# Side-chain substitutions in a minibinder against a Pedobacter 2'-5' RNA ligase

The surface covered by the binder on the 2'-5' RNA ligase from Pedobacter comprised several strands, their flanking helices and a loop rich in glycine and proline. Facing it was a 67-residue minibinder with three helices and an acidic loop between the second and third. Nothing here was measured: all structures and binding outcomes were computed predictions.

Target sequence: MESLYLLAILPPAELSARIHAIRQECAEAFGTTAALRPPVHMTLAAPLRMDSAREDSLLRSLEAACNQSPFNIELENFSGFENTAVFINVKKTPQLSRLRQEIMRRLPVKGPVGPFHPHFTVAYRDIAEVYPMIMARYRRRKFFAAFVSSGFTLLKHDGQSWQRFHEFSFLAGPRQLSLDNLFA

Starting binder sequence: MDSDEMIDEAFEEIKNENSEEAKELISYYEEFKSIKKELGDDFDGDYAAPIYLMFKRVRKKILEKNR

Each round altered the current lead, initially the starting design, and was compared with it. Substituted residues always belonged to the binder, and the partners named for them to the ligase.

## Helix 2 and the adjoining loop

Round 1 put tyrosine in place of Phe43, and the predicted grip on the target neither tightened nor loosened appreciably. This loop residue had made a backbone hydrogen bond to the ligase's Tyr124, whereas the tyrosine made one to Arg125. The added hydroxyl appeared to find no partner, and the starting design remained the lead.

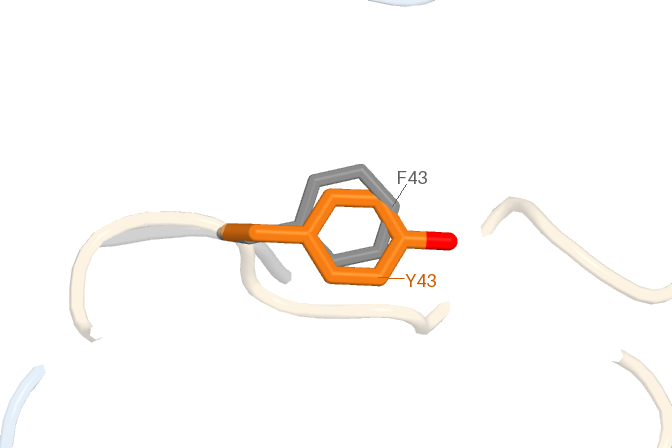
Tyrosine in place of Phe43, with the old side chain gray and the new one orange; target residues, blue in these close-ups, are too distant to be drawn here. Each close-up shows one of several predicted models, with close polar atoms joined by dashes; the discussion ignores those that don't recur across predictions.

Round 2 combined methionine in place of Glu24, glycine in place of Ser34 and valine in place of Ile35, which according to the model likely diminished binding. On helix 2, Glu24 had only grazed Pro112, but Ser34 had hydrogen-bonded to Arg49 and Ile35 had rested against Leu4, Pro47 and Leu48. The variant could not be placed reliably on the target and was dropped. Glycine lacks the serine hydroxyl and tends to destabilize helices, while valine offers less nonpolar surface, so either may have contributed.

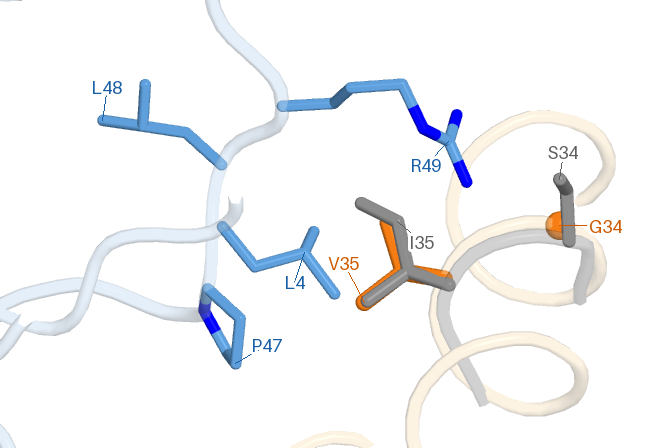
Valine in place of Ile35 and glycine in place of Ser34, with target Leu4, Pro47, Leu48 and Arg49.

Round 3 introduced methionine in place of Asp2, threonine in place of Ile35 and tyrosine in place of Asp42, a set predicted to weaken the interaction greatly. Its bound position was uncertain, leaving only the old contacts to interpret. Asp2 had lain near the like-charged Asp126, and Ile35 on a nonpolar patch poorly suited to a hydroxyl. Asp42 had formed a salt bridge with Arg37, a hydrogen bond with His157 and a backbone hydrogen bond with Trp162. Disturbing the latter two positions plausibly outweighed any relief of repulsion, and the lead was unchanged.

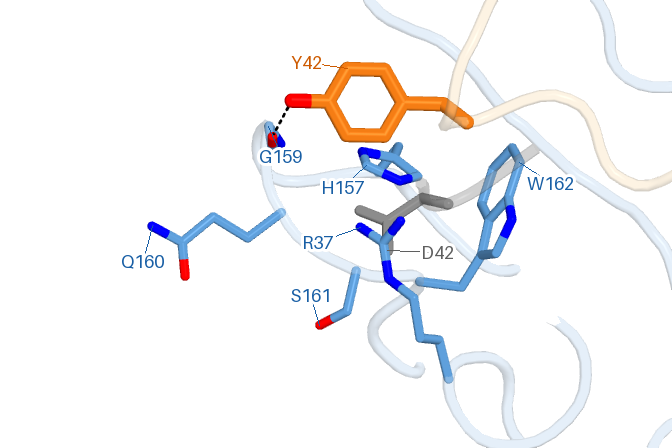
Tyrosine in place of Asp42, with target Arg37, His157, Gly159, Gln160, Ser161 and Trp162.

Round 4 tested leucine in place of Ile35 alone, and the modelled grip loosened. Leucine kept the contact with Pro47 but not those with Leu4 and Leu48. Elsewhere, the binder's Phe43 lost its backbone hydrogen bond, although Asp44 gained a hydrogen bond to the ligase's Thr43. Because the two isomers differ only in branching, shape probably mattered in this setting. Isoleucine stayed.

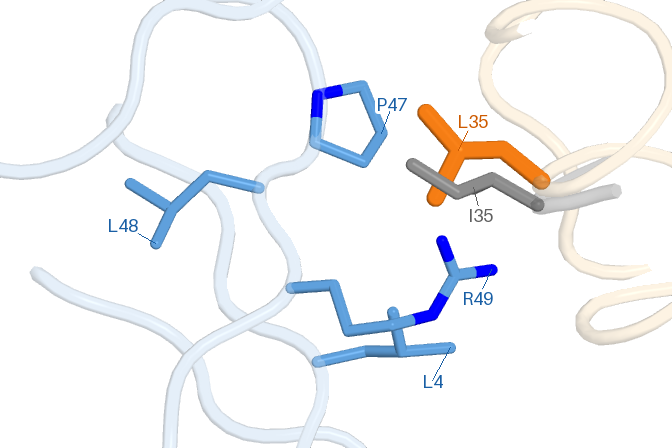
Leucine in place of Ile35, with target Leu4, Pro47, Leu48 and Arg49.

## The glycine- and proline-rich target loop and its surroundings

In round 5, the model indicated that alanine in place of Pro50 likely reduced binding. The proline, in helix 3, had only brushed Pro115, and the alanine had no persistent partner. So small a change in contacts did not explain the outcome, and the substitution was not kept.

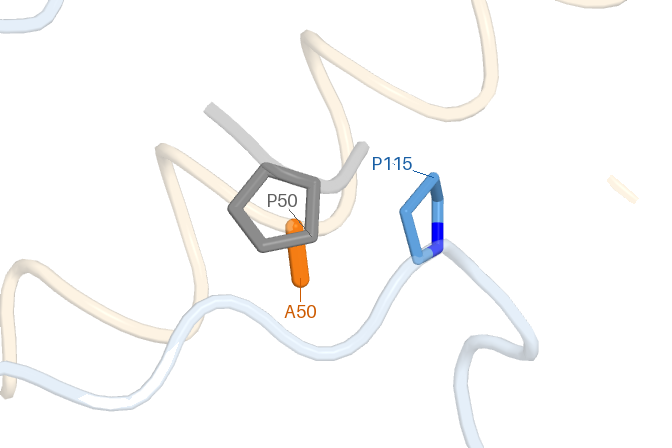
Alanine in place of Pro50, with target Pro115.

Round 6 brought together asparagine in place of Gly45, alanine in place of Pro50 and tyrosine in place of Leu53, and was predicted to strengthen the interaction. The binder shifted on the target. Ala50 now lay against Pro112 and Val113, and Tyr53 covered Gly114 as well as Pro115, which the leucine had already touched. Asn45, like the glycine, made only glancing contacts. The binder's Tyr28 gained a hydrogen bond to the Gly111 backbone, while its Ala49 left Phe81.

Flat aromatic rings generally sit well on proline and on the exposed backbone of glycine, which may have favored Tyr53, though its effect was not isolated. The alanine that had been unfavorable alone was evidently accommodated in this company. All three substitutions entered the current lead.

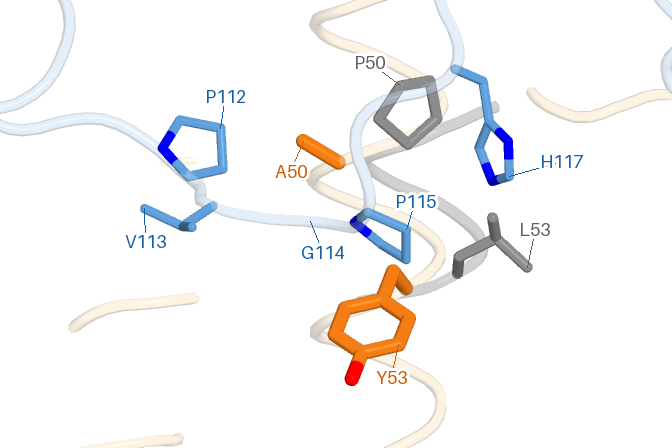
Tyrosine in place of Leu53 and alanine in place of Pro50, with target Pro112, Val113, Gly114, Pro115 and His117.

With arginine in place of Tyr28, leucine in place of Ile35 and aspartate in place of Ala50, round 7 loosened the computed grip. Tyr28 had lain along Lys110, Gly111 and Pro112, whereas the arginine offered just a hydrogen bond to the Pro112 backbone. Leu35 touched Pro47 instead of Leu4. Asp50 formed a salt bridge with Arg100 but gave up Pro112 and Val113. The new charge pair apparently did not compensate for lost packing along the target loop, and the variant was set aside.

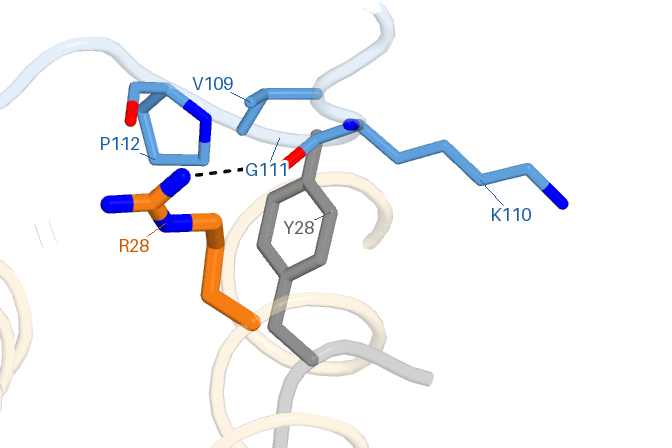
Arginine in place of Tyr28, with target Val109, Lys110, Gly111 and Pro112.

Round 8 placed arginine, leucine and phenylalanine in place of Glu24, Asp41 and Tyr53, respectively, and by the model's account binding likely fell sharply. No dependable arrangement of the complex emerged. Glu24 had lacked a stable partner, and phenylalanine preserved the ring that had covered Gly114 and Pro115. Asp41, however, had touched Ala34 and Arg37, made a backbone hydrogen bond to Tyr124 and paired with Arg125. Removing its charge from between arginines was a plausible, unproven cause. None of these changes was retained.

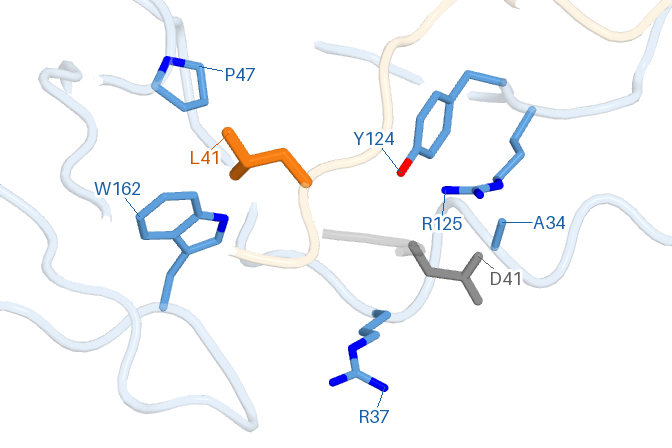
Leucine in place of Asp41, with the variant laid onto the earlier design's pose, beside target Ala34, Arg37, Pro47, Tyr124, Arg125 and Trp162.

## Helix 1 and the start of helix 3

In round 9, isoleucine in place of Ser3 strengthened the predicted interaction. The serine, in helix 1, had touched Thr84 and made a backbone hydrogen bond to it. Isoleucine preserved both and also reached Phe81, which the binder's Met6 now contacted too. The larger nonpolar side chain probably helped to bury that aromatic ring in a small hydrophobic cluster. This variant became the current lead.

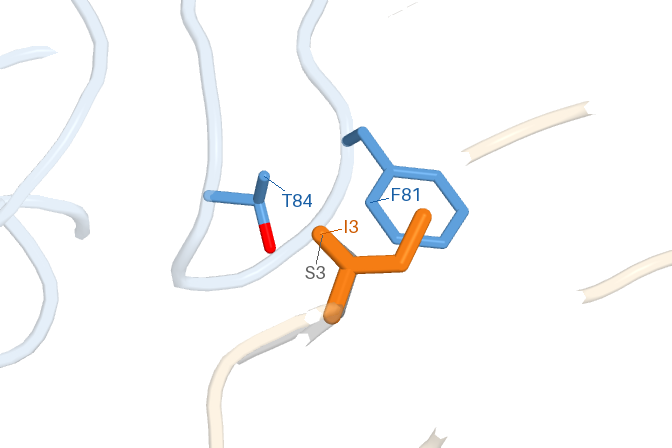
Isoleucine in place of Ser3, with target Phe81 and Thr84.

Round 10 combined isoleucine in place of Phe43, threonine in place of Asp46 and phenylalanine in place of Ala50, and the expected grip loosened considerably. Position 43 remained at the margin of the interface. Thr46 hydrogen-bonded to His119, whereas the aspartate had rested on the ligase's Thr43, and Phe50 kept Pro112 while exchanging Val113 for Gly114. Farther away, the binder's Ile3 and Met6 both lost Phe81. The substitutions may have reseated the binder at the expense of helix 1, and they were discarded.

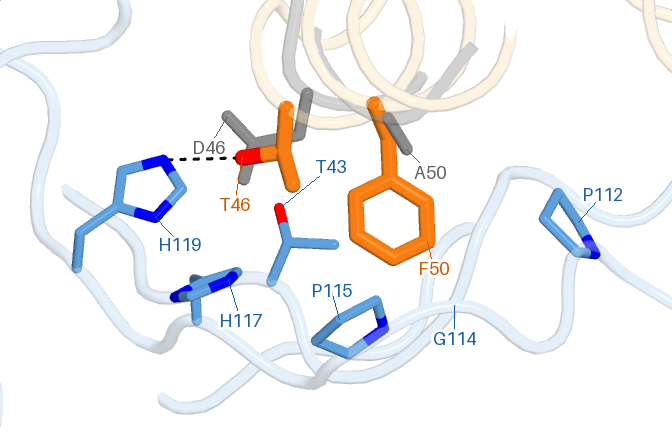
Phenylalanine in place of Ala50 and threonine in place of Asp46, with the old binder laid onto the new pose, beside target Thr43, Pro112, Gly114, Pro115, His117 and His119.

## The acidic loop and its flanks

Round 11 introduced leucine in place of Glu31, serine in place of Asp42 and alanine in place of Asp44, which in the model likely diminished binding severely. Leu31 still touched Arg49 but could not reproduce the glutamate's salt bridge. Ser42 merely grazed His157 and Gln160, where the aspartate had been hydrogen-bonded to His157 and Trp162. Ala44 lost the hydrogen bonds to His41 and Thr43, along with packing against Leu6 and Pro47. The combined loss of polar anchors offered a likely explanation, and the lead kept its acidic residues.

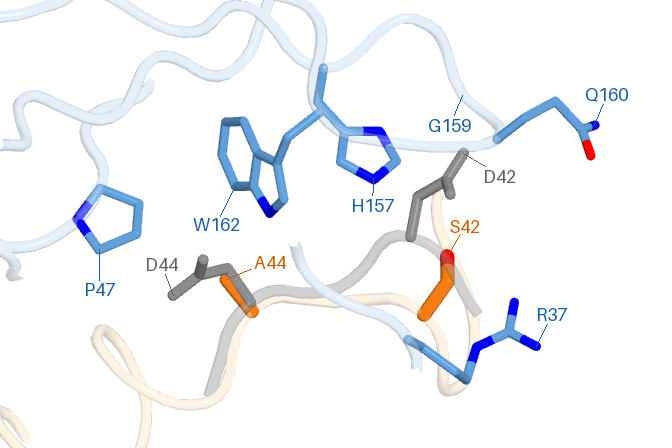
Serine in place of Asp42 and alanine in place of Asp44, with the old binder laid onto the new pose, beside target Arg37, Pro47, His157, Gly159, Gln160 and Trp162.

In round 12, phenylalanine in place of Tyr47 was predicted to weaken the interaction. Both rings, in helix 3, lay against the ligase's Ala46 and Pro112, and phenylalanine also touched Pro47. The contacts thus gave no reason for the apparent value of the hydroxyl. Tyrosine was retained.

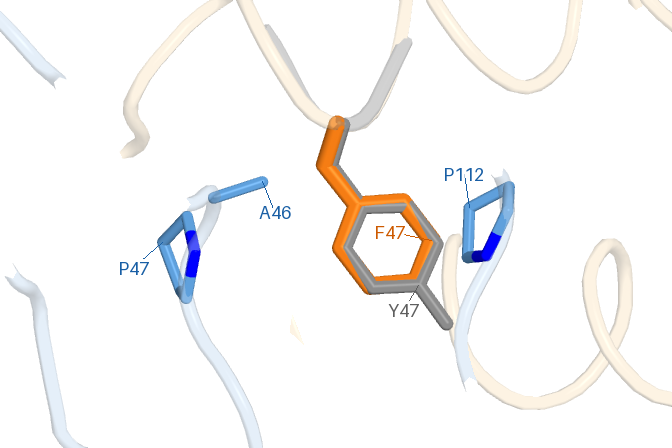
Phenylalanine in place of Tyr47, with target Ala46, Pro47 and Pro112.

With methionine in place of Asp41, round 13 loosened the modelled grip markedly. Methionine maintained the packing on Ala34 and Arg37 and the backbone hydrogen bond to Tyr124, but replaced the salt bridge to Arg125 with simple contact. The binder's Met6 also lost Phe81, and its Asp44 lost Leu6. This single substitution, consistent with round 8, suggested that the basic surroundings favored a negative charge over nonpolar bulk. Asp41 stayed.

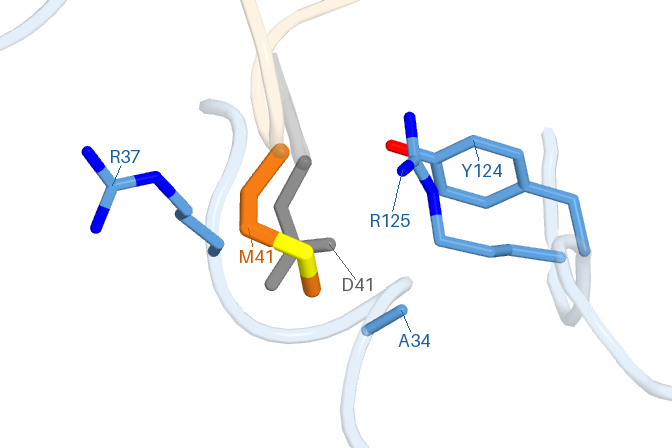
Methionine in place of Asp41, with target Ala34, Arg37, Tyr124 and Arg125.

Round 14 used tyrosine in place of both Ile3 and Asp42, with glutamine in place of Asp46, and the model pointed to much poorer binding. Tyr3 reproduced the isoleucine's contacts, and Gln46 added His119 and a hydrogen bond to the His117 backbone. Tyr42 hydrogen-bonded to Arg37 and spread across Pro38, Ser161 and Trp162, but lost the hydrogen bonds to His157 and Trp162. The binder's Asp44 also lost its bond to His41. The bulky ring may have disturbed the loop's polar network, and the lead was unchanged.

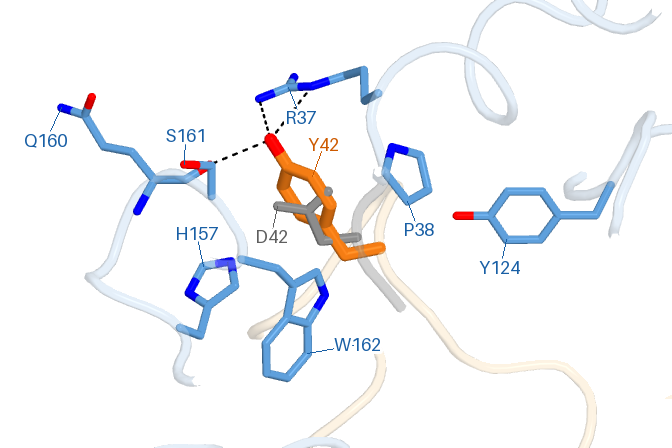
Tyrosine in place of Asp42, with target Arg37, Pro38, Tyr124, His157, Gln160, Ser161 and Trp162.

## The target-facing sides of helices 2 and 3

Round 15 combined leucine in place of Ile35, arginine in place of Ala50 and glutamine in place of Met54, and the predicted interaction strengthened. Arg50 kept the alanine's contacts with Pro112 and Val113, extended to Met104 and Gly114, and hydrogen-bonded to the Pro112 backbone. Gln54 exchanged the methionine's contact with Pro112 for packing and a hydrogen bond at the Val113 backbone. Leu35 moved from Leu4 to Pro47 and Arg49.

Long side chains with hydrogen-bond donors suit exposed backbone carbonyls, which may have offset the proximity of Arg50 to the like-charged Arg100. No substitution could be credited separately, and Leu35 had been unfavorable when tested alone. All three were carried forward.

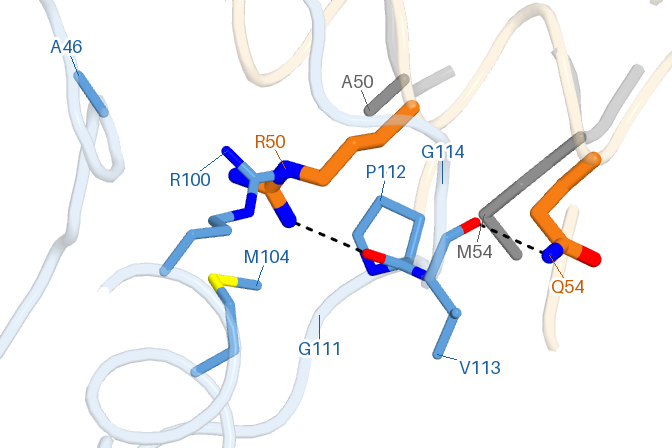
Arginine in place of Ala50 and glutamine in place of Met54, with target Ala46, Arg100, Met104, Gly111, Pro112, Val113 and Gly114.

## The interface as a whole

The round 15 variant was the best design overall, with a confidently modelled interface and far better predicted binding than the start. It carried the substitutions Ile3, Leu35, Asn45, Arg50, Tyr53 and Gln54.

Final binder sequence: MDIDEMIDEAFEEIKNENSEEAKELISYYEEFKSLKKELGDDFDNDYAARIYYQFKRVRKKILEKNR

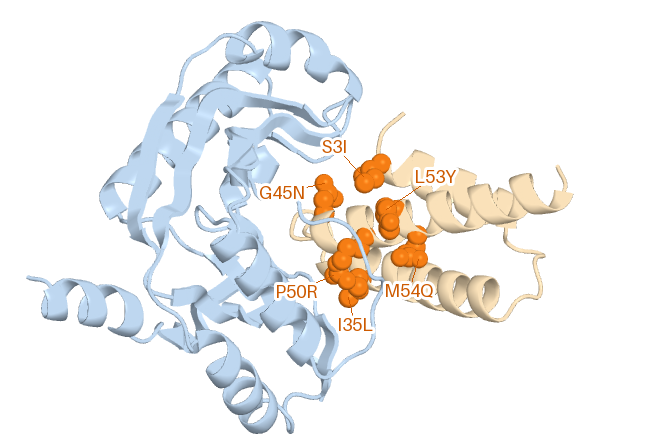
The final complex, with the target pale blue, the binder pale orange and side chains that differ from the start as orange spheres.

The predictions favored an acidic binder loop, with Asp41 near the ligase's arginines, Asp42 against Arg37, His157 and Trp162, and Asp44 against His41 and Thr43. Only Asp41 was tested alone, and its salt bridge to Arg125 was not evident in the final model, so that explanation remained tentative. On helix 2, the best design paired Glu31, Ser34 and Glu38 with the ligase's Arg49 and placed nonpolar residues at positions 35 and 39 over Pro47.

Elsewhere, the predictions favored isoleucine at binder position 3 beside Phe81, and tyrosines at positions 28, 47 and 53 along the target loop from Gly111 to Pro115. Long hydrogen-bond donors at positions 50 and 54 were favored together as partners for that loop's backbone. They argued against replacing the loop aspartates with uncharged residues, removing the Tyr47 hydroxyl and, less directly, shrinking position 35 or trading packing on the target loop for a salt bridge.